# Substitutions in a nanobody designed against a Riemerella DUF4469 domain

Target, a DUF4469 domain-containing protein from Riemerella: MSVFSITDKATGKADGTLTKGKNAEIKGTYIKIDGDNPKNGIVFKNLDNQNEVKLAKDSIVINEPSRVLILVPSDLEAGNYELSITTQSSKGSILLKEPRTETLNTPITIV

Starting binder, a 122-residue nanobody (VHH): QVQLQESGGGLVQPGGSLRLSCSASGSISGILAMGWYRQALGKQRELVANIPASGITVYIDSVKGRFTISRDNAKNMVYLQMNSLKPEDTAVYFCNALKRPGSNSPSIDAYWGQGTQVTVSS

In silico complex, binder last:
Amino acid sequence: MSVFSITDKATGKADGTLTKGKNAEIKGTYIKIDGDNPKNGIVFKNLDNQNEVKLAKDSIVINEPSRVLILVPSDLEAGNYELSITTQSSKGSILLKEPRTETLNTPITIV
Amino acid sequence: QVQLQESGGGLVQPGGSLRLSCSASGSISGILAMGWYRQALGKQRELVANIPASGITVYIDSVKGRFTISRDNAKNMVYLQMNSLKPEDTAVYFCNALKRPGSNSPSIDAYWGQGTQVTVSS
């Protein structure tokens, strides 16, 4: 599992800035969010206060092995965040018993 | 570890200007972004402006057009020029830096200065 990029669909920029209430597109390999484990999903961790916001399932608009489109919550506090994706997806049709997490290596700035 | 030191705070009348400075020292190689947050009495700390090592400066809406963040990479300095100051801008202003702790770590650490008081009062 690997994340290549995240693009703000409001601005077209892939520099880590995301706009509240607008779509963001995540590209990668094996990033489809799948399985019944409650840890599966997308989490924004605020780098000021360490509070975590897990994205609601209906805010994951497209959910494919190479592409995930999300709606950034409109009430997310502006700030710098660490973004992570947790999933039980694998190369085959069989889900992992334990979920795996990929954390983006660049900060996300929400405005 | 990164050490951050702010300066330039003070008391100013509404409509006035201040320039905040932040110096970074220590293990400053690989800083991903620097910025300014502020905390008013009784409130949570909020982003003011962010300047990534690459990419575009960003501001929260309430300061856009009045505040300008800038960076001098040769001196490892970040500045916040604050114009047209309002009483609502009264807060402790904190310099922030974001860095990975090591080349094999996926996590991002945030570093903070001790803060500088800005008071906008008639």

The site comprised target strand residues such as N80, E82 and T109, together with loops carrying D15, L47, D48 and N105 to P107. The nanobody met it with all three CDR loops and part of its framework. Numbering is sequential along each chain and follows no antibody scheme.

All structures and outcomes here were computed by a structure prediction model, and real binding may differ. Each mutant was built on the baseline, the best design up to that point, and compared with it. Substitutions always refer to the binder.

## CDR1 and CDR2 contacts

The first mutant combined N50S, I56N and S107I. Binder N50 had hydrogen-bonded to target N80 and T109, while I56 grazed target K13 and D15, and S107 grazed target E82. The combination was predicted to be strongly deleterious and gave no reliable complex. Serine may be too short to bridge N80 and T109, although any of the substitutions could have contributed.

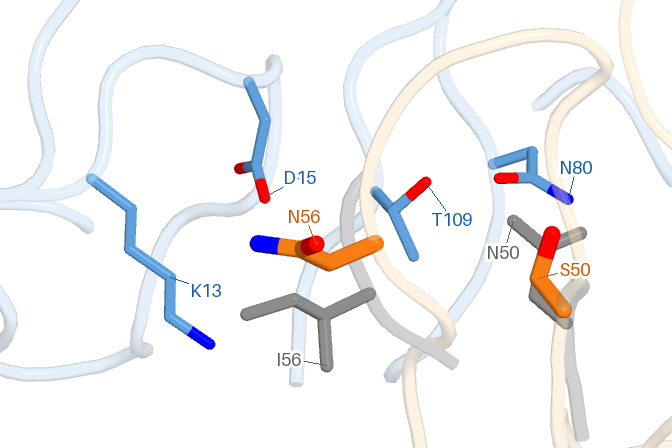
N50S and I56N near target K13, D15, N80 and T109, with old side chains in gray, new ones in orange and target residues in blue. Each close-up shows one of several predicted models, with close polar atoms joined by dashes; the text follows the consensus of the predictions, so the two can differ.

L32I and G55R were tested together. Binder L32, in CDR1, had rested against target P107, and G55 had no consistent contact. This mutant ranked far lower, and the model could not place it with confidence. Moving the side-chain branch may have spoiled the fit to proline, or losing glycine may have strained CDR2.

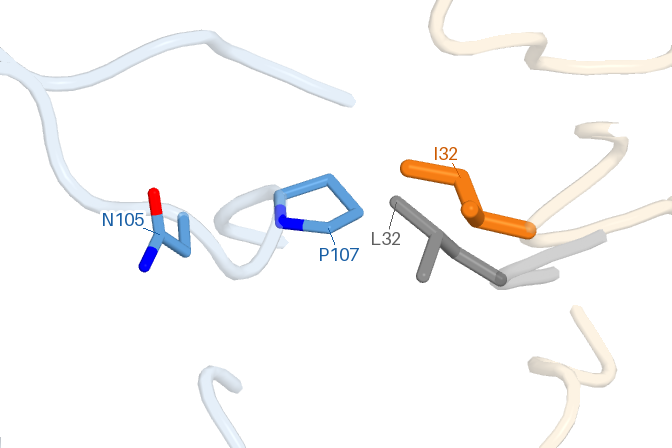
L32I beside target N105 and P107.

## The surface around target N80 and P107

I108L altered a CDR3 residue that packed against target L47, T106 and P107 and made a backbone hydrogen bond to target E82. A large loss was predicted, with no dependable binding mode. Leucine matches isoleucine in size and hydrophobicity, so side-chain shape probably mattered here.

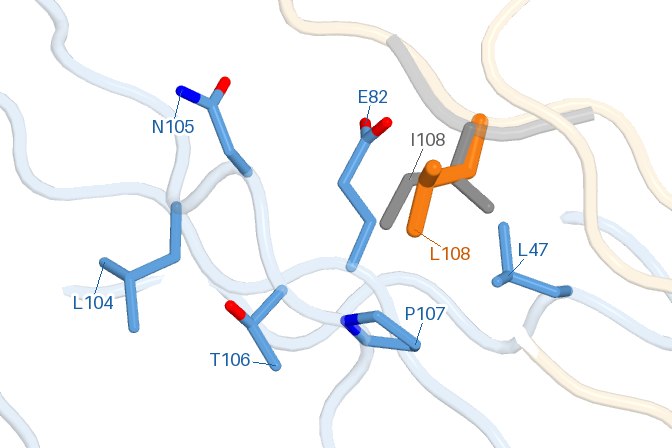
I108L among target L47, E82, T106 and P107.

I108A shortened the same side chain to a methyl group. It was predicted to be highly deleterious, leaving the docking uncertain. Alanine retains the backbone groups that could bond to target E82, but presumably covered too little of target L47 and P107.

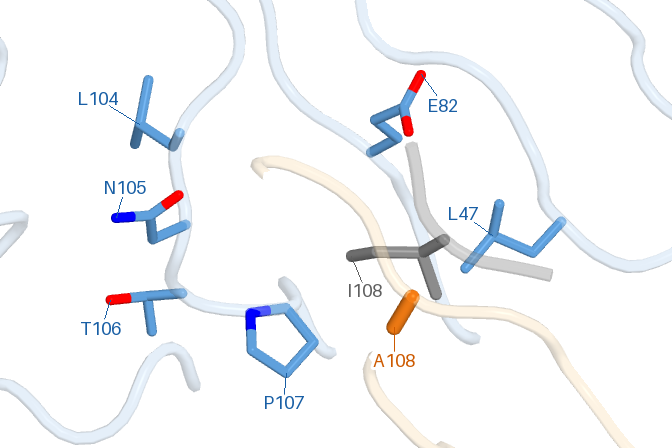
I108A with target L47, E82, T106 and P107.

N50D replaced the amide that bonded to target N80 and T109 with a carboxylate. The mutant ranked far below the baseline. D50 kept the hydrogen bond to N80 but lost the one to T109. Aspartate has nearly the shape of asparagine, so the likely causes were its lack of a side-chain donor and the cost of placing a charge against neutral partners.

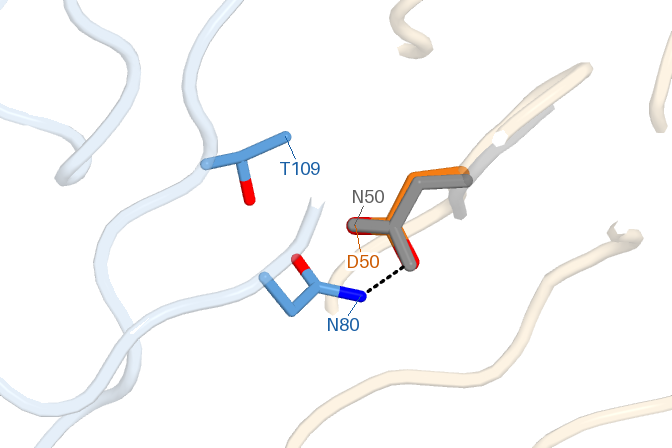
N50D facing target N80 and T109.

I108V removed a single carbon from the side chain lying against target L47, T106 and P107. The prediction was a large loss, and no trustworthy complex emerged. Valine preserves the branching of isoleucine, which suggested that branching could not make up for shorter reach.

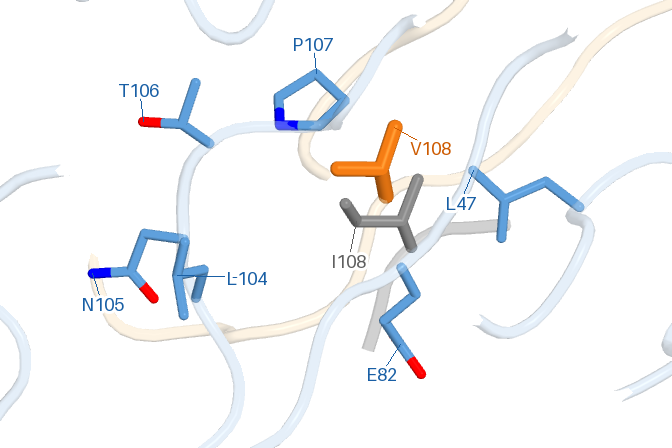
I108V next to target L47, E82, T106 and P107.

The next mutant paired L98Y with R100G. Binder L98 had packed against target L47, N80 and P107, while R100 lay against target N105 and bonded to its backbone. The pair was predicted to be severely deleterious, with no clear placement on the target. Tyrosine may have crowded the space leucine filled, and glycine has no side chain to offer N105, but these effects were not separated.

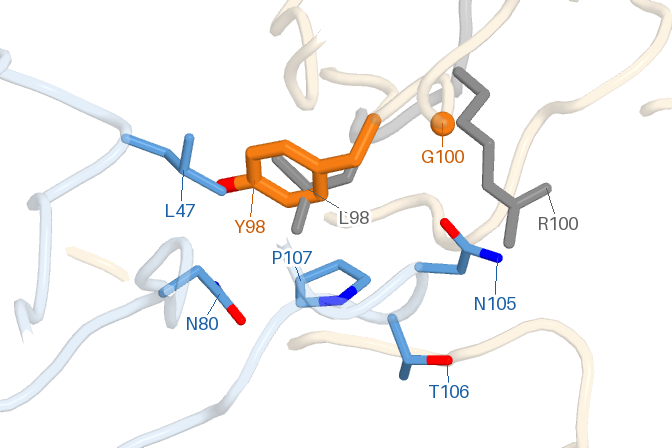
L98Y and R100G near target L47, N80, N105 and P107.

G55L and I108E changed a glycine without steady contacts and the isoleucine covering target L47 and P107. The result ranked much lower and lacked a reliable docking. A carboxylate would be poorly suited to that nonpolar patch and might be repelled by target E82, though G55L may have added to the loss.

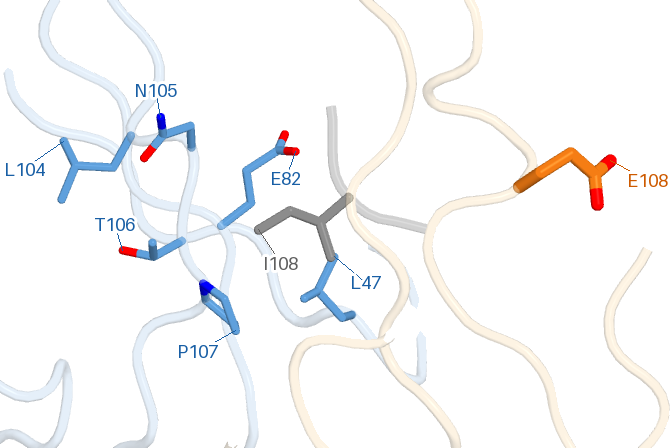
I108E near target L47, E82 and P107, with the mutant laid onto the earlier design's pose.

## CDR3 and the margins of the site

S107H enlarged a binder residue that only brushed target E82. It was predicted to be beneficial, and the mutant became the baseline. H107 also touched E82 only lightly, so the contacts did not explain the gain. Histidine can donate a hydrogen bond to glutamate, but no steady one appeared in this model.

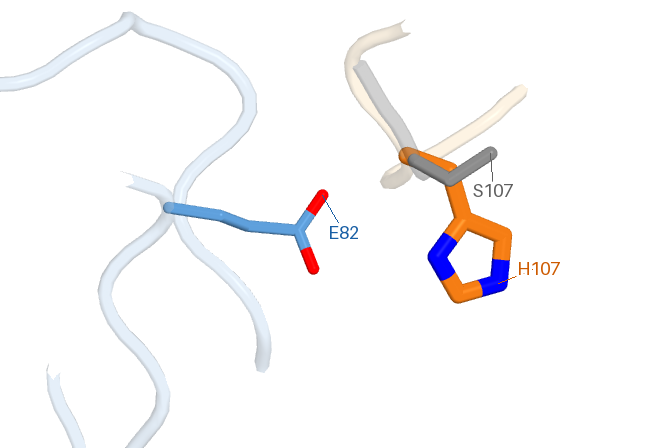
S107H beside target E82.

T57R changed a CDR2 residue that had no stable contact with the target. The substitution was predicted to be neutral and was not retained. R57 found no partner either, consistent with a position lying outside the interface.

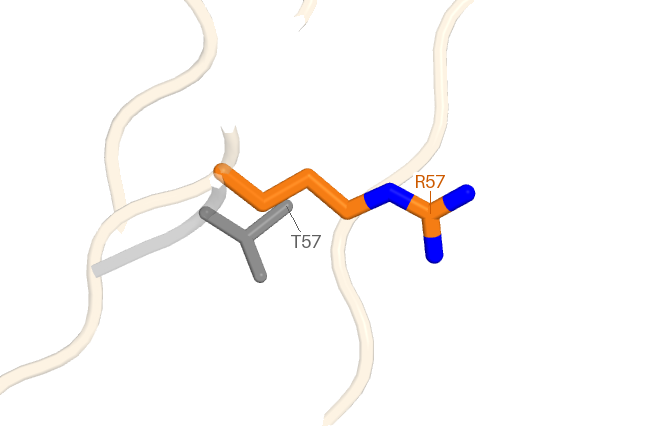
T57R, with no target residue close enough to be drawn.

I108S put a small hydroxyl side chain in place of the one packed against target L47, T106 and P107. A large predicted loss followed, and the complex was poorly defined. Serine offers little nonpolar surface and probably left the patch uncovered.

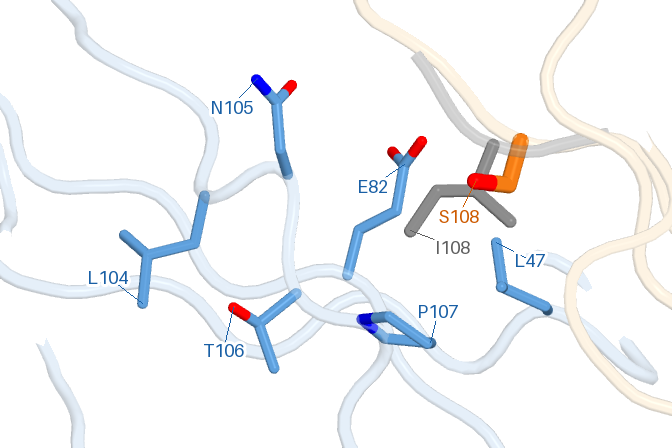
I108S among target L47, E82, T106 and P107.

N96R was combined with S105F. Binder N96 had marginal contact with target N80, and binder S105 had no persistent partner. The mutant ranked far lower, without a credible binding mode. Arginine may have disrupted the hydrogen bonding around N80, although an effect of phenylalanine on the CDR3 conformation could not be excluded.

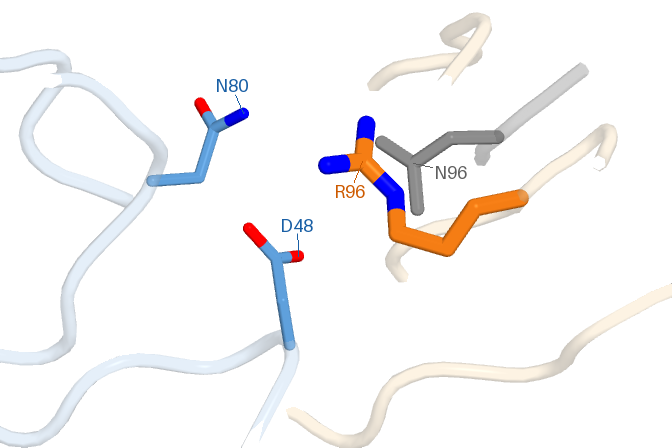
N96R near target D48 and N80.

## The target's D15 and N105 loops

I56R and R100K altered opposite edges of the interface. Binder I56 had grazed target K13 and D15, and R100 had packed against target N105 and bonded to its backbone. Together they gave a predicted gain and were carried forward. R56 packed against target D15 and T17 and formed a salt bridge with D15. K100 hydrogen-bonded to N105, while binder A110 lost its contact with target L47. The new charge pair was a plausible source of the gain, but neither substitution was tested alone.

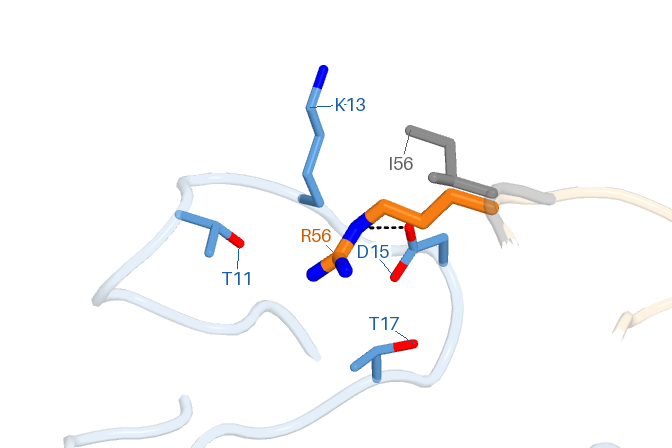
I56R with target T11, K13, D15 and T17.

Y59F and I108F came next. Binder Y59 had barely reached target V111, whereas I108 packed against target L47, T106 and P107. The pair was predicted to be neutral, so the baseline stood. F59 remained marginal. F108 kept the isoleucine's contacts, including the backbone bond to target E82, and added packing against target E82 and N105.

Elsewhere, binder L32 lost contact with target P107, binder V58 with target T109, and binder K100 no longer bonded to target N105. These losses may have offset the broader packing. In this background, position 108 evidently had room for a large, flat hydrophobic group.

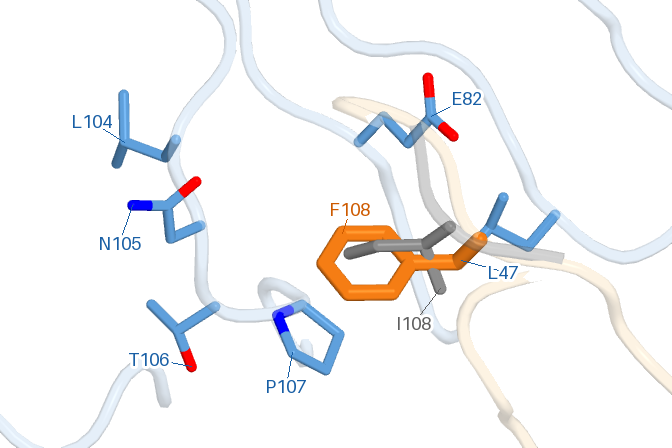
I108F against target L47, E82, N105, T106 and P107.

P52L, R56T and T57R remodelled CDR2. Binder P52 and T57 had no steady contacts, while R56 packed against target D15 and T17 and held the salt bridge to D15. The mutant ranked higher and became the baseline. L52 now packed against D15, T56 both touched and hydrogen-bonded to it, and R57 still had no partner.

Binder K100 gained packing against target N105, and binder A110 regained target L47. Contacts lapsed between binder L47 and target A78, binder V58 and target T17, and binder I108 and target T106. The salt bridge was thus dispensable, perhaps because close packing and a short hydrogen-bond donor suited D15. T57R had been neutral alone, pointing tentatively to the other two substitutions.

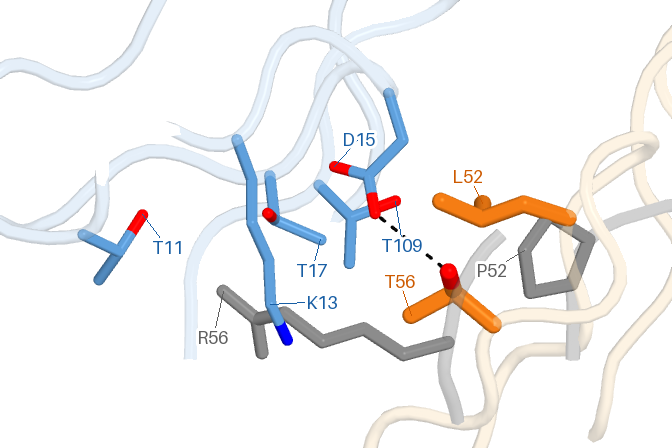
R56T and P52L near target K13, D15, T17 and T109.

T56I, K100R and H107S restored three starting residues. In the baseline, binder T56, K100 and H107 packed against and hydrogen-bonded to target D15, N105 and E82, respectively. The reversion was predicted to be deleterious. I56 still packed against D15 but could not bond to it, and S107 barely reached E82. R100 kept its packing against N105 and bonded to the backbones of target L104 and N105.

Binder L52 shifted from target D15 to G16, binder L47 regained target A78, and binder A110 lost target L47. The missing hydrogen bonds to the two acidic residues offered the likeliest explanation, since position 100 stayed well engaged.

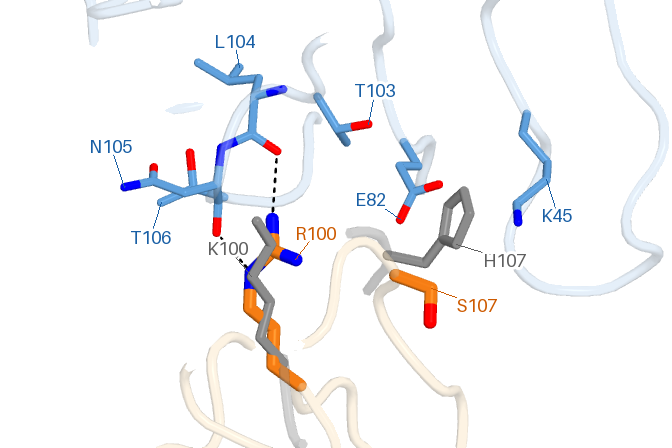
K100R and H107S near target E82, L104 and N105.

## Central contacts and the CDR2 tip

N50M, L98G and A110G were introduced together. Binder N50 had bonded to target N80 and T109, L98 had packed against target L47, N80 and P107, and A110 had touched target L47. The model predicted a large loss and gave no confident arrangement of the chains. Methionine cannot replace the amide's hydrogen bonds, and the glycines probably removed packing and loosened CDR3. Their individual shares remained unknown.

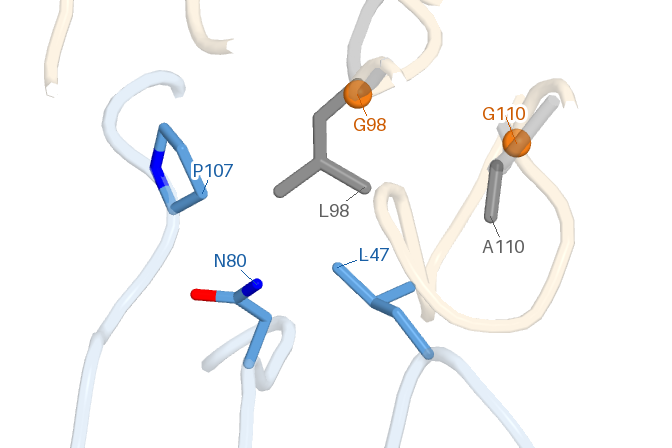
L98G and A110G near target L47, N80 and P107, with the mutant laid onto the earlier design's pose.

S54T added a methyl group to a binder residue in glancing contact with target D15. The mutant ranked about level with the baseline and was not kept. T54 stayed just as peripheral, so the methyl group apparently had little to pack against.

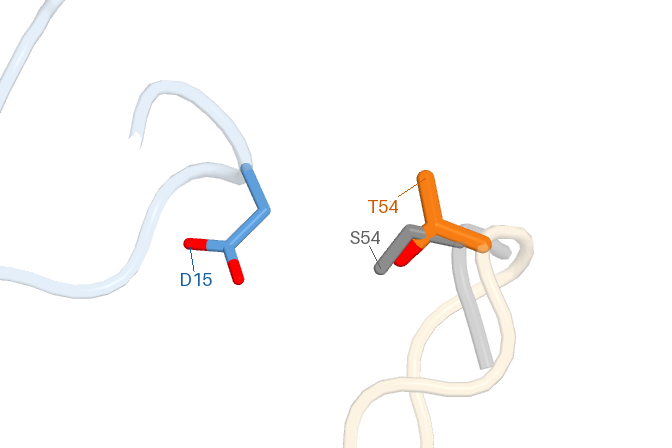
S54T beside target D15.

## The resulting interface

The best design carried P52L, I56T, T57R, R100K and S107H relative to the start. It ranked far higher than the starting nanobody, and its interface was predicted with confidence.

Final sequence: QVQLQESGGGLVQPGGSLRLSCSASGSISGILAMGWYRQALGKQRELVANILASGTRVYIDSVKGRFTISRDNAKNMVYLQMNSLKPEDTAVYFCNALKKPGSNSPHIDAYWGQGTQVTVSS

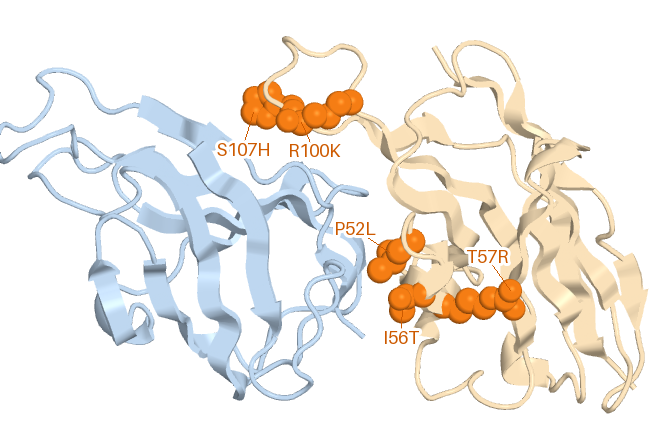
The whole final complex, with the target in pale blue, the binder in pale orange and the side chains that differ from the start as orange spheres.

The predictions favored a hydrophobic center over target L47 and P107, supplied by binder L98 and I108 and flanked by L32 and A110. Position 108 called for a large nonpolar side chain of suitable shape. Isoleucine fitted, and phenylalanine was tolerated alongside Y59F, whereas leucine, valine, alanine and serine each gave large losses, as did the mutant containing glutamate.

Beside this center, the models preferred asparagine at binder position 50, bridging target N80 and T109. Framework residues also contributed, although none of the following was varied: binder Y37 bonded to target N80, binder R45 formed a salt bridge with target D48, binder W112 packed against D48, and binder L47 lay against target G79. In CDR2, binder V58 covered target T109 and V111.

At the edges, the predictions favored hydrogen-bond donors facing the target's acidic residues: threonine at binder position 56 for D15, accompanied by leucine at 52, and histidine at 107 for E82. Either lysine or arginine at binder position 100 could engage target N105, and the substitutions tested singly at 54 and 57 made little difference. The predictions weighed most clearly against shrinking position 108 or replacing the amide at 50. Combined mutants also argued for caution over reshaping L32 or L98, replacing G55, or adding bulk at binder positions 96 and 105.